# Designing a minibinder against UlaG

The target, from the bacterial L-ascorbate-6-phosphate lactonase UlaG: MSKIQEITRESWILSTFPEWGTWLNEEIEQEVVPEGNFAMWWLGCVGVWIKTPGGANLCMDLWCGRGKSTKKVKDMVRGHQMANMAGVRKLQPNLRAAPMVLDPFAINEVDFILASHYHSDHIDVNVAAAIVNNPKLDHVKFVGPWHCAELWKNGVCLKSVLLL

The starting design, a 63-residue minibinder: GDDEEFSPESKKLIKKLSKAIQKFLSADDDDDDKIAKSFEDLKEVAKKLAKRNPFRKFIFPLS

The site is a largely hydrophobic face of the target's strands, including F38, M40, I50, M60 and L114, bordered by charged residues. The binder lays two helices across it and pairs a short strand with the target backbone at F38 and M40. All structures and binding outcomes here come from a model, and none is measured.

Each variant is built on the incumbent, the best design so far, and compared with it. Substitutions are always in the binder.

## The hydrophobic face and its edge

What happens when F24I in helix 1, A50S in helix 2 and I59D in the strand come together?

Prediction: Computed binding goes down. In the incumbent, F24 rests on target L58, F112 and L114, A50 on W42, and I59 on N37 and A39. The variant cannot be placed reliably. Each substitution shrinks a nonpolar contact or makes it polar, so any could be responsible.

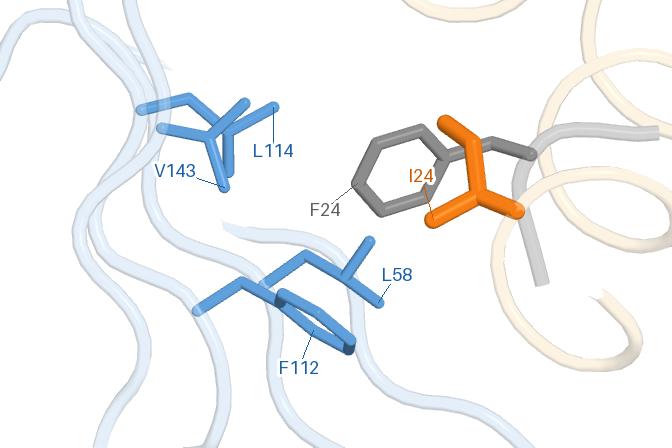
F24I near target L58, F112, L114 and V143, with the old side chain gray, the new one orange and target residues blue. These views use one predicted model apiece and draw its polar contacts as dashes; the text follows the consensus of the predictions, so the two can differ.

How does P61L, at the end of the strand, fare?

Prediction: It scores below the incumbent. Proline only grazes target G36, N37 and F38, yet with leucine the binder's position becomes uncertain. The rigid proline ring may help shape the backbone here.

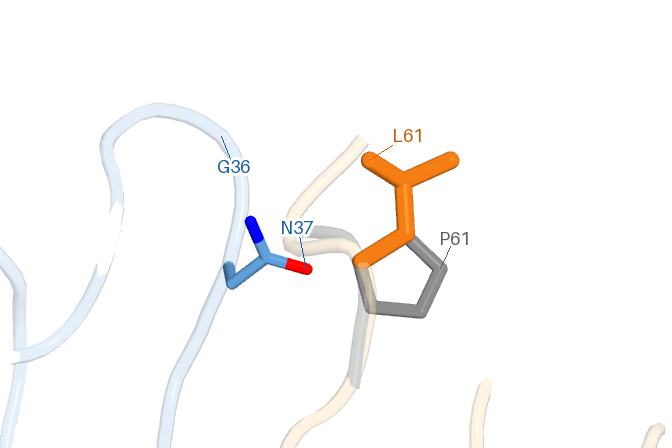
P61L beside target G36 and N37.

What does I21D do in helix 1?

Prediction: The variant is far less likely to bind, by the model, and has no dependable pose. I21 lies against target F38 and I50. Aspartate would probably bury a charge among these nonpolar side chains, which cannot replace the water it gives up.

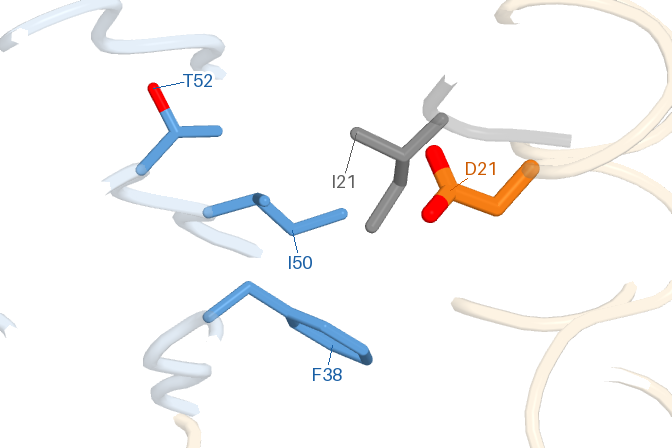
I21D laid onto the earlier design's pose, with target F38, I50 and T52.

What about L25A in helix 1, with F55A and L62Q in the loops flanking the strand?

Prediction: Computed binding falls. Binder L25 contacts target T52 and A56, while F55 nestles among W20, W42, M85, A86 and P99. Binder L62 hydrogen-bonds to the G36 backbone and touches N37, F38 and P53. The model cannot settle on a pose, plausibly because so much hydrophobic surface is removed, but no substitution is isolated.

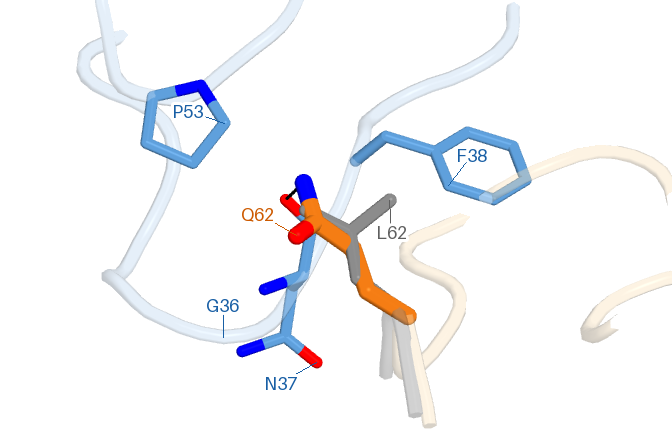
L62Q with target G36, N37, F38 and P53.

How does the strand respond to I59V, F60W and P61Q together?

Prediction: This variant scores below the incumbent. Binder F60 pairs with the backbone of target F38 and lays its ring against F38 and M40. With a larger ring there, a shorter residue at 59 and no proline, the placement is unreliable. Their separate effects are unknown.

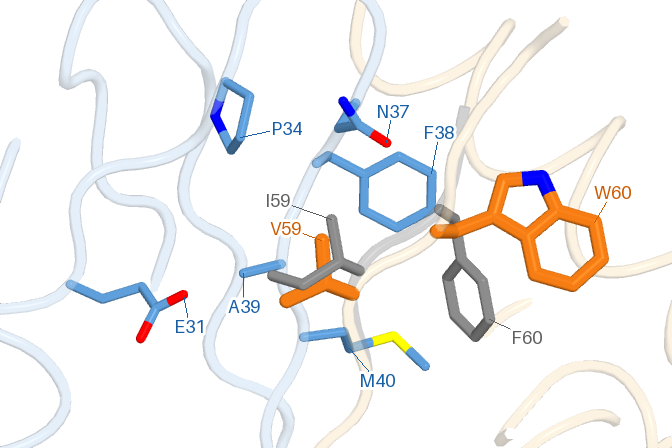
I59V and F60W with target E31, P34, N37, F38, A39 and M40.

Back in helix 1, what follows from I21Y?

Prediction: Computed binding drops, and the pose is uncertain. Tyrosine brings a bulky ring and a hydroxyl toward target F38 and I50. Taken with I21D, this suggests a spot suited to a compact, fully nonpolar side chain.

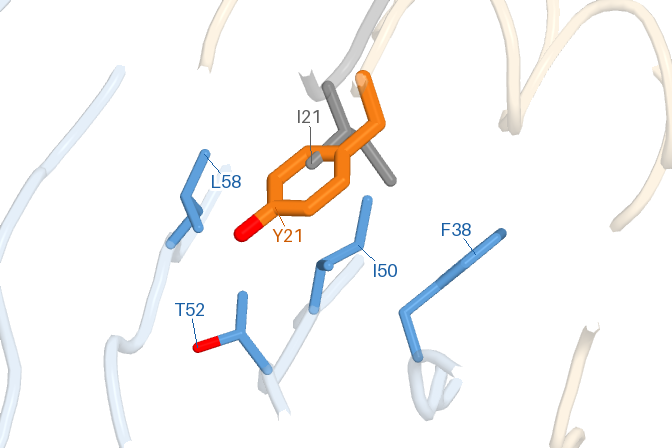
I21Y with target F38, I50, T52 and L58.

And F60Y in the strand?

Prediction: By the model, it is less likely to bind. Only a hydroxyl is added, but the binder no longer docks convincingly. The surface of target F38 and M40 may offer it neither room nor a polar partner.

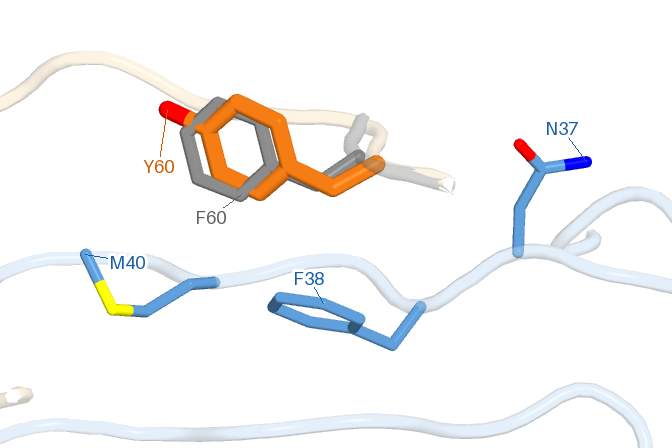
F60Y with target N37, F38 and M40.

## The helices and the paired strand

What does F39L do in helix 2?

Prediction: Computed binding is essentially unchanged, and the incumbent stays. Leucine keeps phenylalanine's contacts with target M60 and L114 but gives up A115, S116 and L164, while binder P54 loses M85. The ring's extra reach seems dispensable in this design.

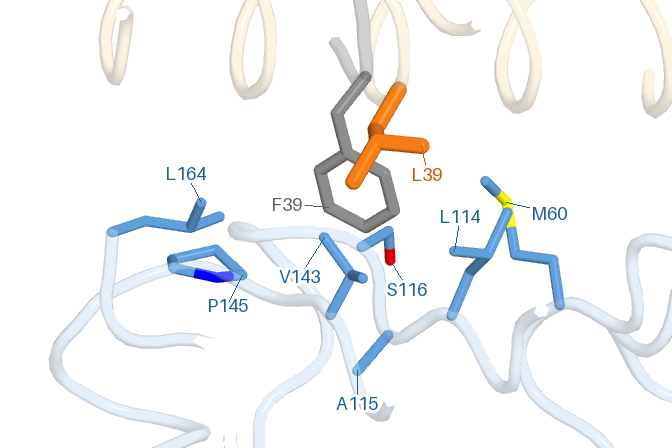
F39L with target M60, L114, A115, S116, V143, P145 and L164.

How does K57L, at the start of the strand, fare?

Prediction: It scores below the incumbent, without a trustworthy pose. Lysine lies along target W41 and forms a salt bridge with E31. Leucine offers a nonpolar surface but no charge, so the missing salt bridge is a likely cause.

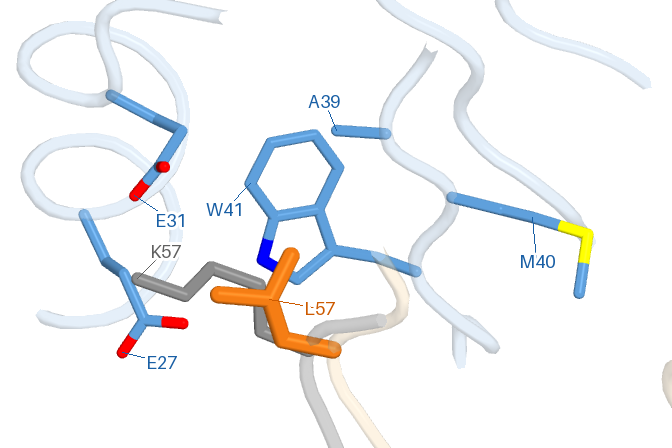
K57L with target E27, E31, A39, M40 and W41.

What comes of S18G in helix 1?

Prediction: Computed binding goes up, and this variant becomes the incumbent. Serine and glycine both merely brush target F38. Elsewhere, binder L25 gains contact with F112, and F55 forms a backbone hydrogen bond with W42. Removing the side chain may let the binder settle differently, though local contacts do not explain the gain.

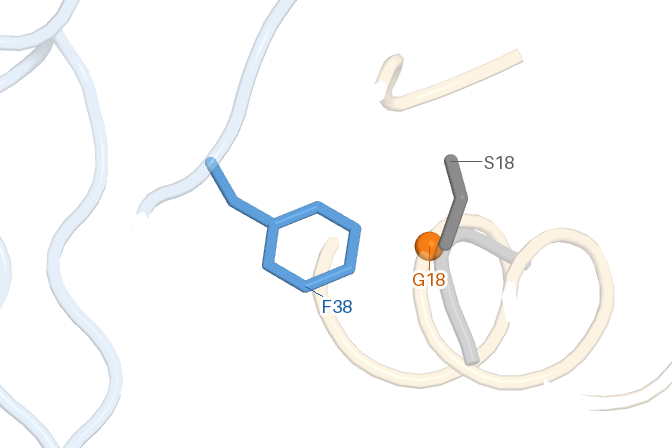
S18G beside target F38.

What happens with F60L in the strand?

Prediction: The variant is more likely to bind, by the model, and is carried forward. Leucine retains the backbone bond to target F38 and the contacts with F38 and M40. Binder K47 gains a salt bridge with D61 and a hydrogen bond to S116, while I35 loses L164 and F55 loses its bond to W42. Given F60Y, a smaller nonpolar side chain may simply fit better.

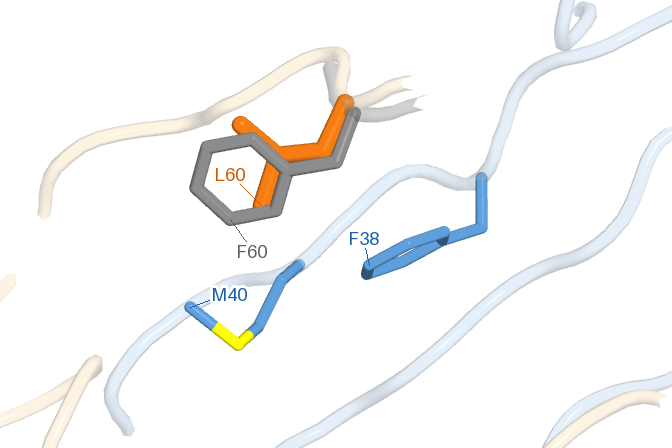
F60L with target F38 and M40.

What about F58A, nearby on the strand?

Prediction: It scores above the incumbent and replaces it. Position 58 holds target M40 through a backbone hydrogen bond, which needs no ring and persists with alanine. Binder R56 gains a salt bridge with E27 and a backbone bond with W42, and F55 meets M40. In exchange, A46 loses its firm contact with V48, A50 leaves W42, and K47 loses its bond to S116. Less bulk may let the preceding loop approach the target.

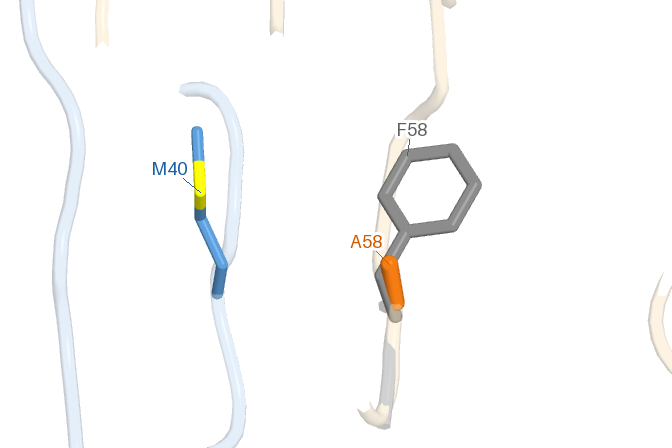
F58A beside target M40.

What does A46G do in helix 2?

Prediction: Computed binding falls sharply. Alanine lightly touches target M40 and V48, glycine only V48, and binder F55 gains contact with W42. These small shifts hardly explain the drop. Glycine may loosen this helix or leave a cavity, although it is favored at position 18.

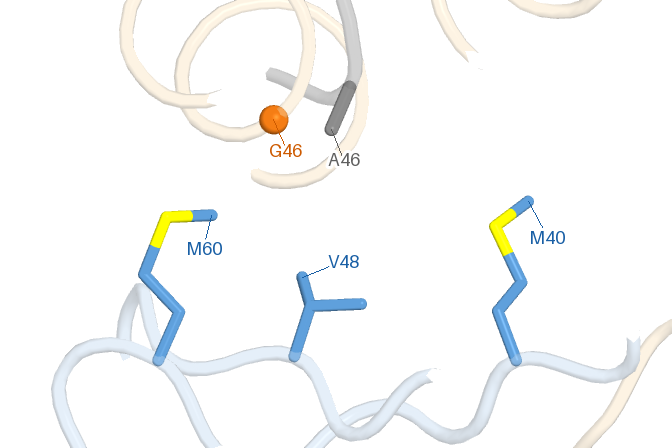
A46G with target M40, V48 and M60.

How does L60I fare in the strand?

Prediction: The variant scores far below the incumbent and cannot be positioned with confidence. Isoleucine matches leucine in size but branches closer to the backbone. The fit against target F38 and M40 therefore seems to depend on shape as well as size.

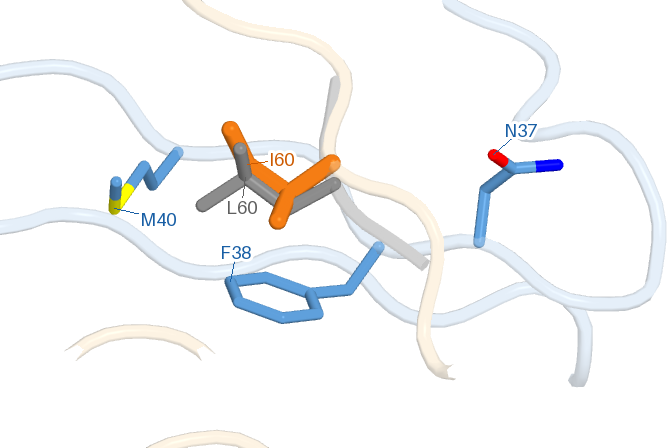
L60I with target N37, F38 and M40.

## The tail and helix 2

What follows from S63N at the binder's C terminus?

Prediction: Computed binding holds about level, so the incumbent is kept. Serine makes no lasting contact, and asparagine just skims target G36. This position appears peripheral.

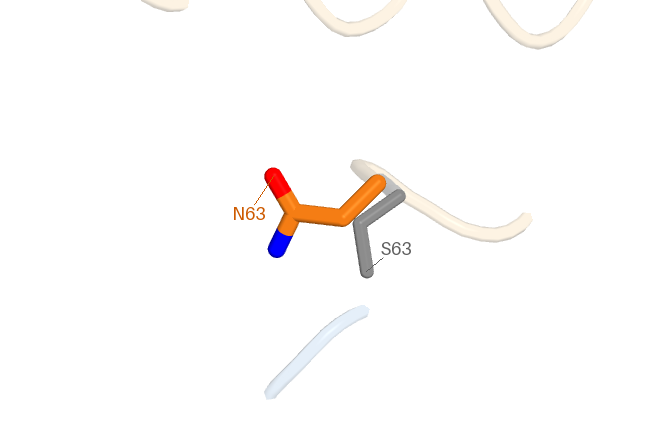
S63N, with no target residue close enough to be drawn.

What do K37R, K43M and V45K do together in helix 2?

Prediction: Computed binding rises, and all three are carried forward. Positions 37 and 45 have no steady target contact before or after. K43 touches only target S116, whereas methionine also reaches M60, L114 and A115. Binder A46 gains M60, K47 regains its bond to S116, and F24 loses V143. A flexible, uncharged side chain plausibly suits this hydrophobic patch, but the gain cannot be assigned to K43M alone.

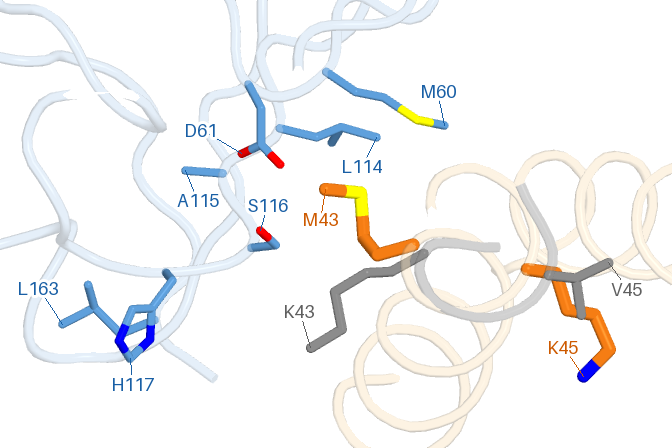
K43M and V45K with target M60, D61, L114, A115, S116, H117 and L163.

What about I35E, earlier in the same helix?

Prediction: By the model, the variant is much less likely to bind. Isoleucine rests against target L162, and with glutamate no reliable pose emerges. As with I21D, a charge probably disrupts a nonpolar contact.

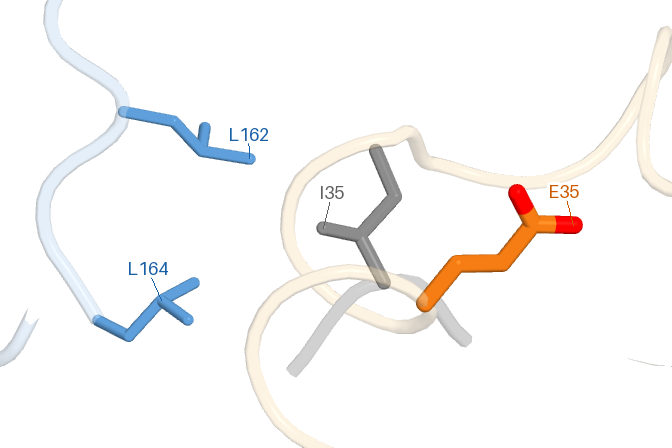
I35E laid onto the earlier design's pose, with target L162 and L164.

## The whole interface

The best design carries S18G, K37R, K43M, V45K, F58A and F60L. Its computed binding is far above that of the start, and its interface is modelled with confidence.

Its sequence: GDDEEFSPESKKLIKKLGKAIQKFLSADDDDDDKIARSFEDLMEKAKKLAKRNPFRKAILPLS

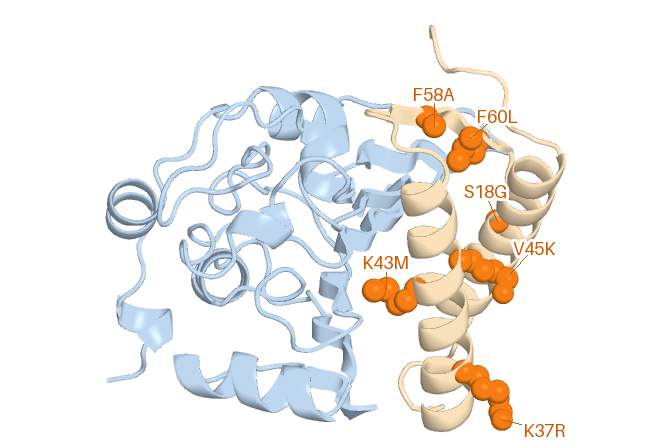
The final complex, with the target pale blue, the binder pale orange and side chains that differ from the start as orange spheres.

The predictions favor a binder strand whose positions 58, 60 and 62 pair with the target backbone at M40, F38 and G36. Alanine is preferred to phenylalanine at 58, leucine is the best residue tried at 60, and proline is preferred to leucine at 61.

On the helices, they favor nonpolar side chains: I21 against target F38 and I50, I35 against L162, and phenylalanine or leucine at 39 against L114. Binder M43 also covers M60 and L114, though it is tested only in combination. Small residues suit 18 and 46, glycine at the former and alanine at the latter.

Charges sit around the rim, where binder K57, R56, K47 and D29 pair with target E31, E27, D61 and K141 respectively. Only K57 is tested directly. The predictions argue against replacing it with leucine, against acidic residues at 21 or 35, and against tyrosine at 21, glycine at 46, and tyrosine or isoleucine at 60.